Biochemist: The target is a bacterial enoyl-CoA hydratase: MISVERDERVAVLRLAHGKVNALDLELLRAITSAMAELRAEDGVDAVVLTGSGRAFSAGVDLRRVLDGGPAYVRQYLPALTEAILAVFDWPRPVVAAINGHAIAGGCVFAAACDLRLMSQGTIGVTELLVGVPFPAAALEVFRHAAGIAGSELVLSGRTVDPATARAAGLLHAVVEPERLLPEAVSRARQLAAIPRAAYEITKRQLHRPAAELIATGRRLDDPAVEDHWCRPEIIAGIGAYLDRITARRPS

The starting nanobody is: QLQLVETGGGLVKPGGSLRLSCVVSGFSVEWNSMAWVRQAPGKELEWVSTISQLFDRTYYEDSVRGRFTISTDNAKNTLYLQMSSLKPEDTAVYYCAREQSFYPPLIGLLDPWGQGTQVTVSS

A model of the two together, with the target as the first chain:
Amino acid sequence: MISVERDERVAVLRLAHGKVNALDLELLRAITSAMAELRAEDGVDAVVLTGSGRAFSAGVDLRRVLDGGPAYVRQYLPALTEAILAVFDWPRPVVAAINGHAIAGGCVFAAACDLRLMSQGTIGVTELLVGVPFPAAALEVFRHAAGIAGSELVLSGRTVDPATARAAGLLHAVVEPERLLPEAVSRARQLAAIPRAAYEITKRQLHRPAAELIATGRRLDDPAVEDHWCRPEIIAGIGAYLDRITARRPS
Amino acid sequence: QLQLVETGGGLVKPGGSLRLSCVVSGFSVEWNSMAWVRQAPGKELEWVSTISQLFDRTYYEDSVRGRFTISTDNAKNTLYLQMSSLKPEDTAVYYCAREQSFYPPLIGLLDPWGQGTQVTVSS
Repeated sequence: MISVERDERVAVLRLAHGKVNALDLELLRAITSAMAELRAEDGVDAVVLTGSGRAFSAGVDLRRVLDGGPAYVRQYLPALTEAILAVFDWPRPVVAAINGHAIAGGCVFAAACDLRLMSQGTIGVTELLVGVPFPAAALEVFRHAAGIAGSELVLSGRTVDPATARAAGLLHAVVEPERLLPEAVSRARQLAAIPRAAYEITKRQLHRPAAELIATGRRLDDPAVEDHWCRPEIIAGIGAYLDRITARRPS
Repeated sequence: QLQLVETGGGLVKPGGSLRLSCVVSGFSVEWNSMAWVRQAPGKELEWVSTISQLFDRTYYEDSVRGRFTISTDNAKNTLYLQMSSLKPEDTAVYYCAREQSFYPPLIGLLDPWGQGTQVTVSS
């Protein structure tokens, strides 16, 4: 599900959960736990977050939402928020090594990192195309990272290639696949050379506008967001979408 | 600059076979879902087939399933459509396109497109 490897004082957190690193309740809880454990280690100066195969993460596991219904959703959405914040609020450097597709919640986890390097795949936040709104943490973390491009990317649900995402300011670099992980570790090590207290304080200051919007949105908007995900017509729409995929099954 | 060039169309008798090729430059067929669509004279565009290397899946419209096979050659950055048991109703201009819908593609935003290649199935 998740592996943690050390390159000296840099921890590489690799998602390896199914073919596409789909975000289910178990993976979200594993991310939250791993970030908490690494935070407790003085010997970990920085984290690199990466995926496996052709995916960084393809986002929510829609089959699990369909099968589990409202009961699952009401556990899933708080767990998603906690995992996003476990990365976003992590006090030391976090670098995303985006090895492949980073979609929906997968894109949000990349956005929660301090730096984003990408090699291949597509990136975007496709929630509206599936008919679901964003929890406040997901929306505001993405807006924080995406700047002026963020509103259009959210509202269109479109995905873009690495060059387009870099030009929009979502990525800090596009690198060759073979150089992605070494470059991400190198950048993490460089950021870690900054004194920890100064880094943590400044990161918290940079994140404060998003953190305040998240606190407000969790109170004012998230109950309605959860209710929307749980509506029978929304769940039925996910089912219809998955049935259409089934009708287009491999030969 | 993004470019897709279809070849391999032509005139064929019912029951015959053709292989369409689409040479892609400017983006990778490995990292993008690719589709074939067609347009018969006076008709709307019809989706034919999609390949997703992310999901290791191929998808077919019902009327071509079992007769058409979509494939890629990543080293040549080329998309193929092997067509067999061709029928007069398969007569159309065939386009290759990148399918921009993610997750897994059902009905996509298709951009960019090739210029198309004519397939005519006639006695």

All complexes here are computer models, and the binding outcomes are predictions drawn from them, not measurements.

What does p.Pro105Tyr do, at a CDR3 proline with no lasting target contact?

Structural biologist: Predicted binding is essentially unchanged, so the starting design remains the incumbent. The tyrosine reaches target Tyr241 and Arg244, without evident benefit.

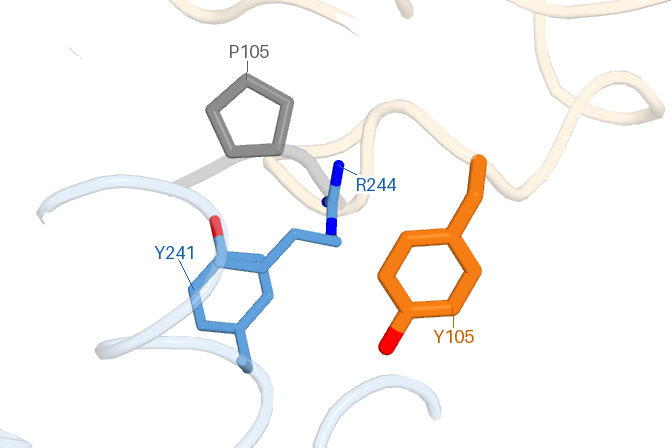
The p.Pro105Tyr site, with the old binder overlaid on the new pose: old side chain gray, new orange, and target Tyr241 and Arg244 blue. Dashes in these pictures mark polar contacts in a single prediction; the text goes by what most predictions agree on, which may be fewer bonds.

Biochemist: What about p.Glu99Thr with p.Tyr103Phe in CDR3? The glutamate has no regular partner, and the tyrosine touches target Leu62.

Structural biologist: This is a better predicted binder and becomes the incumbent. Binder Thr99 also lacks a partner, while Phe103 meets target Leu129, Val130 and Tyr241. Losing the hydroxyl may suit that hydrophobic patch, but either mutation could be responsible.

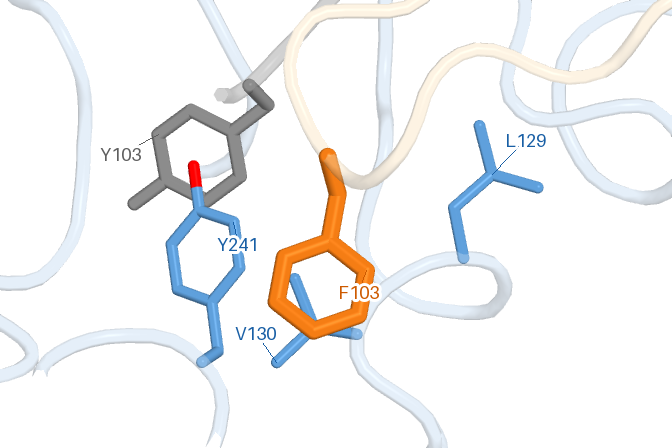
Overlay of p.Tyr103Phe beside target Leu129, Val130 and Tyr241.

Biochemist: CDR3 Phe102 rests against target Ile103 and Thr159. How does p.Phe102His fare?

Structural biologist: It is predicted to stabilize the complex and is kept. Histidine still touches target Ile103, hydrogen-bonds to Thr122 and makes a backbone-mediated bond with Tyr241. A ring that can both pack and hydrogen-bond probably suits this partly polar site, although binder Arg98 loses its salt bridge in this model.

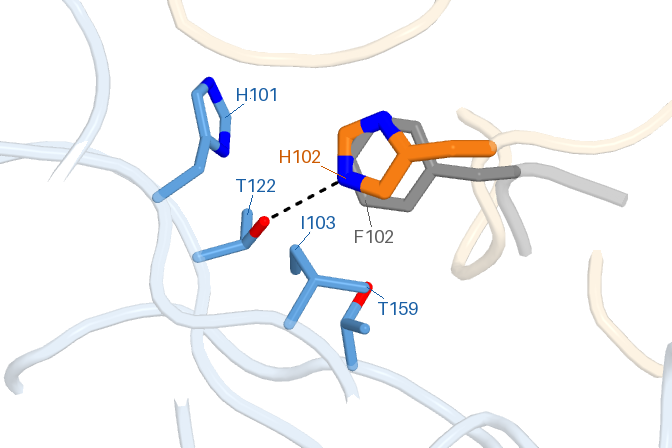
Mutation p.Phe102His among target His101, Ile103, Thr122 and Thr159.

Biochemist: And p.Gln53Trp, p.Thr58Ala and p.Phe103Tyr together? In CDR2, Gln53 grazes target Arg54, and Thr58 brushes target Arg244, Ile245 and Thr246. The phenylalanine contacts target Thr126 and the hydrophobic patch.

Structural biologist: That design is a far poorer predicted binder, so the incumbent stays. It cannot be placed reliably on the target, leaving no contacts to explain why.

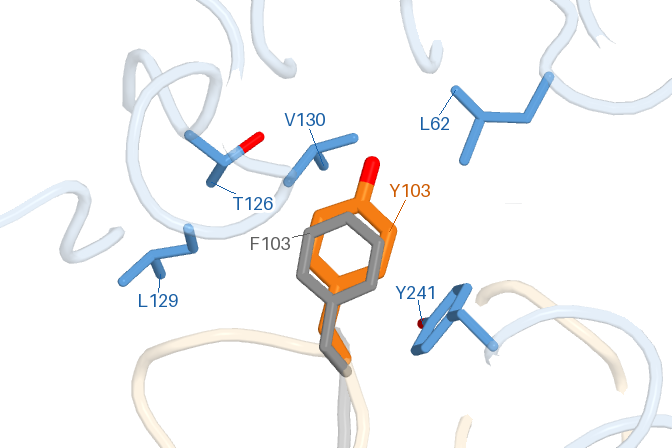
The p.Phe103Tyr site with target Leu62, Thr126, Leu129, Val130 and Tyr241.

Biochemist: What happens with p.Pro105Gly, back at the CDR3 proline without a partner?

Structural biologist: We get a better predicted binder and a new incumbent. Glycine makes no lasting contact either, but binder Tyr59 now packs against and hydrogen-bonds to target Tyr241. Extra backbone freedom may let the surrounding loops settle.

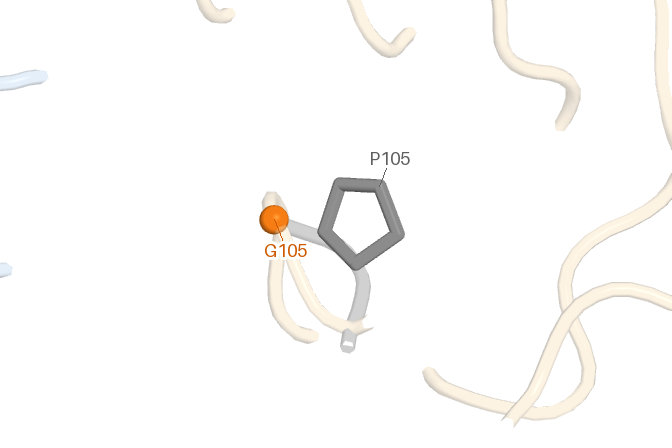
The p.Pro105Gly site, with no target residue near enough to draw.

Biochemist: That CDR2 tyrosine also touches target Ile245, while CDR3 Gln100 makes backbone hydrogen bonds with target Thr159. What of p.Tyr59Phe plus p.Gln100Leu?

Structural biologist: The pair is predicted to destabilize the complex and is dropped. Leucine preserves the backbone bonds, whereas phenylalanine keeps target Ile245 but loses Tyr241. The missing hydroxyl is a plausible cause, though it is not tested alone.

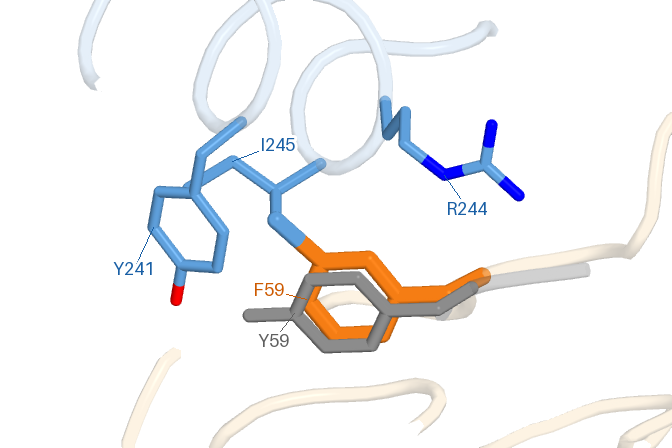
Mutation p.Tyr59Phe near target Tyr241, Arg244 and Ile245.

Biochemist: In the incumbent's CDR3, Arg98 again forms a salt bridge with target Asp161, and Ser101 skims target Leu129 and Thr159. What follows from p.Arg98Ala and p.Ser101Arg?

Structural biologist: A much poorer predicted binder, which is set aside. No trustworthy pose emerges, so charge loss and crowding are only guesses.

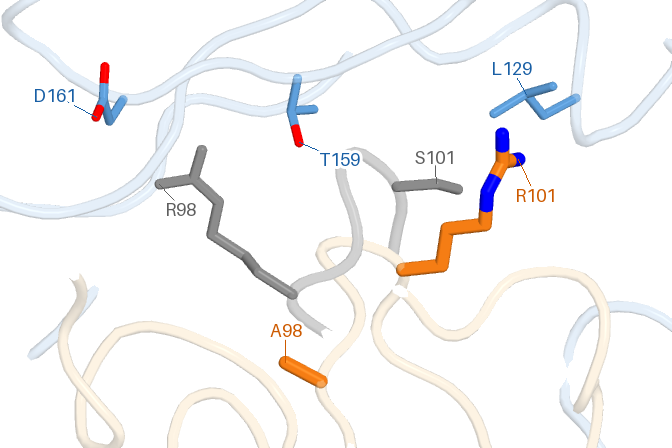
Mutations p.Ser101Arg and p.Arg98Ala with target Leu129, Thr159 and Asp161.

Biochemist: How about p.Glu30Asp with p.His102Phe? CDR1 Glu30 pairs with target Arg54, and the histidine engages target Ile103 and Thr122.

Structural biologist: They are predicted to destabilize the complex, so neither stays. Aspartate retains the salt bridge and adds a backbone hydrogen bond. Phenylalanine touches target His101 and Ile103 but loses the Thr122 bond, and binder Tyr59 loses its hydrogen bond too. That fits the earlier preference for histidine, without clearing the aspartate.

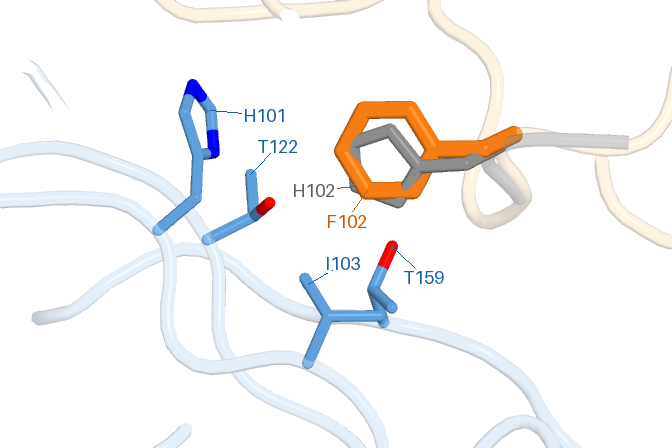
Mutation p.His102Phe among target His101, Ile103, Thr122 and Thr159.

Biochemist: CDR1 Trp31 lies across target Arg54, Gly100, His101, Gln120 and Gly121. What does p.Trp31Met do?

Structural biologist: It is predicted to destabilize the complex greatly, and tryptophan stays. Methionine reaches only target Gln120 and Gly121. A thin, flexible chain probably cannot cover this loop surface as the broad indole does.

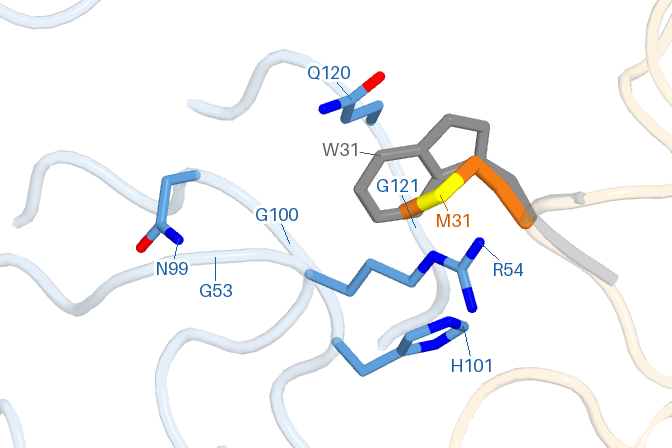
Mutation p.Trp31Met against target Arg54, Gly100, His101, Gln120, Gly121 and their neighbours.

Biochemist: Consider p.Asn32Tyr, p.Gln100Met and p.Phe103Tyr. CDR1 Asn32 hardly reaches target Thr122, the glutamine bonds to target Thr159, and the phenylalanine occupies the hydrophobic patch.

Structural biologist: This is a poorer predicted binder and is not kept. Binder Tyr32 meets target Thr122 and Asp161, and methionine keeps the backbone bonds while packing against target Thr159 and Val160. However, binder Tyr103 loses target Leu129 and Val130, which may outweigh those additions.

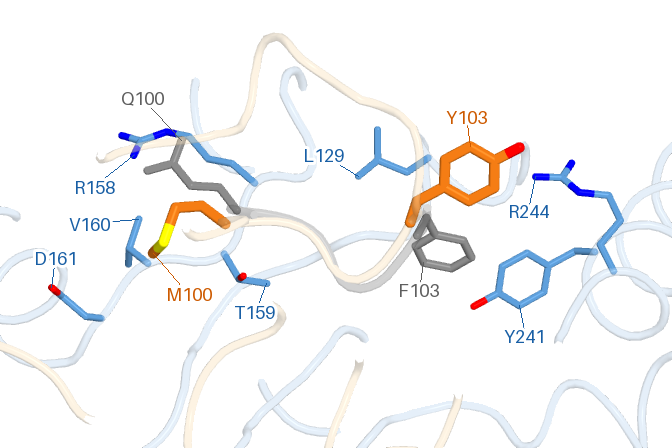
Mutations p.Gln100Met and p.Phe103Tyr with target residues including Leu129, Thr159, Val160 and Tyr241.

Biochemist: And p.Leu54Phe, where the CDR2 leucine touches target Val20 and His101?

Structural biologist: It is neither a better nor a poorer predicted binder, so leucine remains. The ring adds target Ala55, Ala58 and Ile103, but binder Trp47, Arg65 and Pro104 lose contacts, perhaps cancelling the gain.

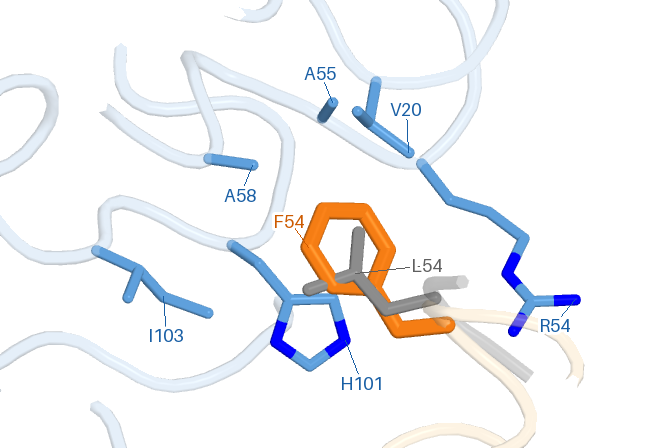
Mutation p.Leu54Phe beside target Val20, Arg54, Ala55, Ala58, His101 and Ile103.

Biochemist: What about p.Thr58Ile, p.Phe103Tyr and p.Leu109Ala? The threonine now bonds backbone to backbone with target Thr246, while the phenylalanine and CDR3 Leu109 share target Leu129.

Structural biologist: The incumbent stands, as this is a far poorer predicted binder. Isoleucine just grazes target Ile245, tyrosine shifts to target Leu62 and Val130, and alanine has no lasting partner. Binder Tyr59 also loses target Tyr241. Eroded hydrophobic packing may be responsible, but the blame cannot be divided.

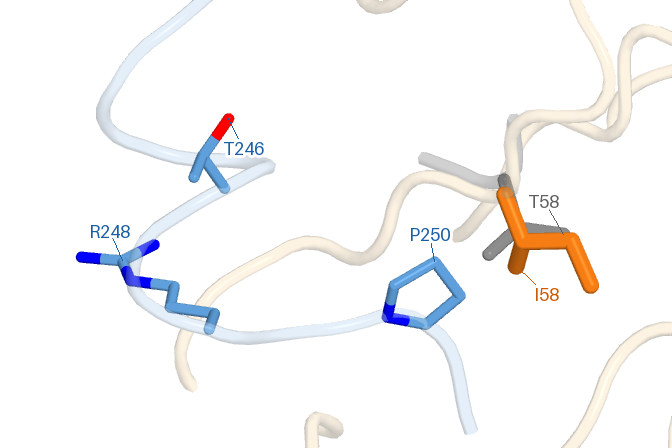
The p.Thr58Ile site with target Thr246, Arg248 and Pro250.

Biochemist: And p.Thr58Ile alone, starting from that same bond to target Thr246?

Structural biologist: It is predicted to destabilize the complex, less severely than the triple mutation, and is dropped. Isoleucine leans on target Arg249, and the backbone bond disappears. The larger side chain may displace this target loop.

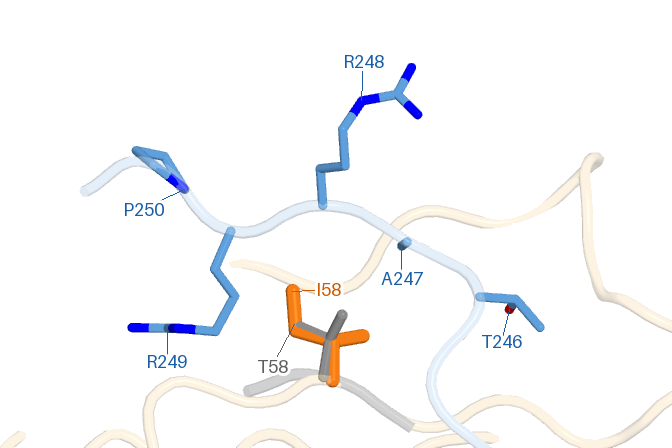
Mutation p.Thr58Ile along target Thr246 through Pro250.

Biochemist: What does p.Glu30Gln do, given the glutamate's salt bridge to target Arg54?

Structural biologist: Predicted stability is about the same, and glutamate stays. Glutamine has no steady partner, but binder Gln53, Leu54 and Asp56 pick up interactions with that arginine, possibly compensating.

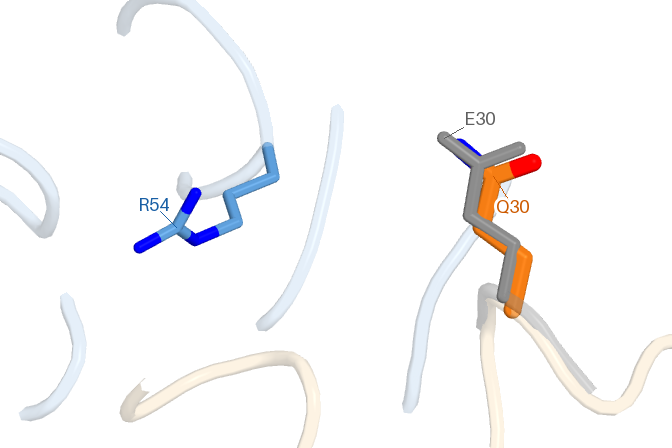
Mutation p.Glu30Gln beside target Arg54.

Biochemist: How do p.Arg57Gln, p.Phe103Ile and p.Leu106Ile fare? CDR2 Arg57 touches target Ile245, the phenylalanine covers target Leu129, Val130 and Tyr241, and CDR3 Leu106 meets target Leu129.

Structural biologist: Together they are predicted to stabilize the complex, and all are kept. Glutamine retains target Ile245, both isoleucines touch target Leu129, and binder Ile103 also reaches target Tyr241. Binder Tyr59 loses its hold on that tyrosine, so the contacts do not explain the gain.

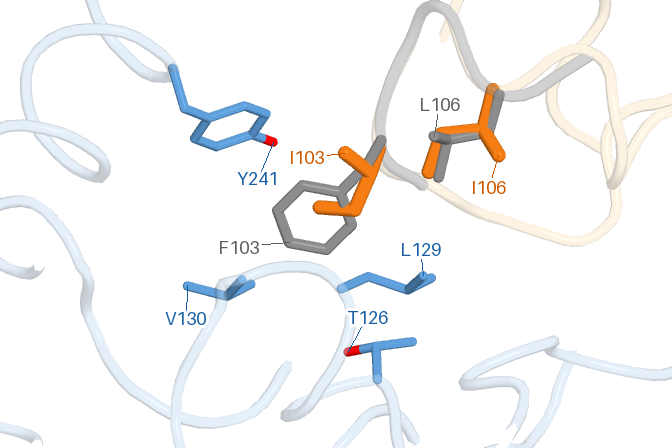
Mutations p.Phe103Ile and p.Leu106Ile with target Thr126, Leu129, Val130 and Tyr241.

Biochemist: Which design is best overall?

Structural biologist: That one, carrying p.Arg57Gln, p.Glu99Thr, p.Phe102His, p.Tyr103Ile, p.Pro105Gly and p.Leu106Ile. It is a far better predicted binder than the start, with moderate confidence in its modelled interface. Its sequence is: QLQLVETGGGLVKPGGSLRLSCVVSGFSVEWNSMAWVRQAPGKELEWVSTISQLFDQTYYEDSVRGRFTISTDNAKNTLYLQMSSLKPEDTAVYYCARTQSHIPGIIGLLDPWGQGTQVTVSS

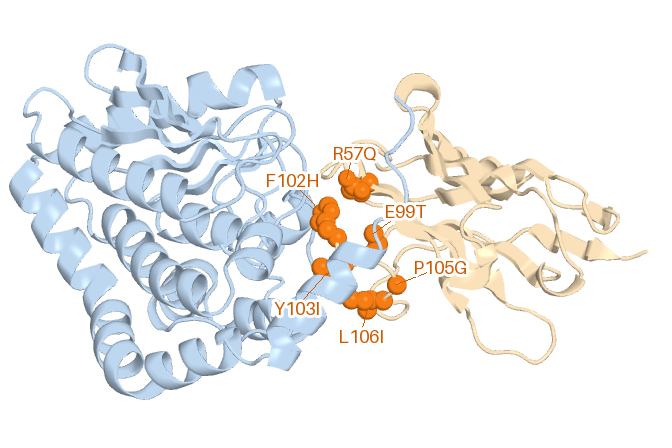
The whole final complex, target pale blue and binder pale orange, with side chains that differ from the start as orange spheres.

Biochemist: What does this target want from a binder?

Structural biologist: The predictions favor a broad aromatic at binder position 31, histidine at 102 to bond with target Thr122, and flexible glycine at 105. They lean toward nonpolar side chains at binder 103, 106 and 109 around target Leu129, although that evidence comes from combined mutations.

In the best model, binder Leu54 and Phe55 cover target Val20, and binder Tyr59 lies against target Arg244 and Ile245. Binder Gln100 bonds through its backbone to target Thr159. Salt bridges join binder Asp56 to target Lys19 and Arg249, and binder Arg98 to target Asp161, while the charge at binder 30 appears dispensable.

The predictions argue against methionine at binder 31, isoleucine at 58 and phenylalanine at 102. More tentatively, they disfavor tyrosine at 103, which is never tested alone. Larger rings at 54 or 105 add contacts without improving predicted binding.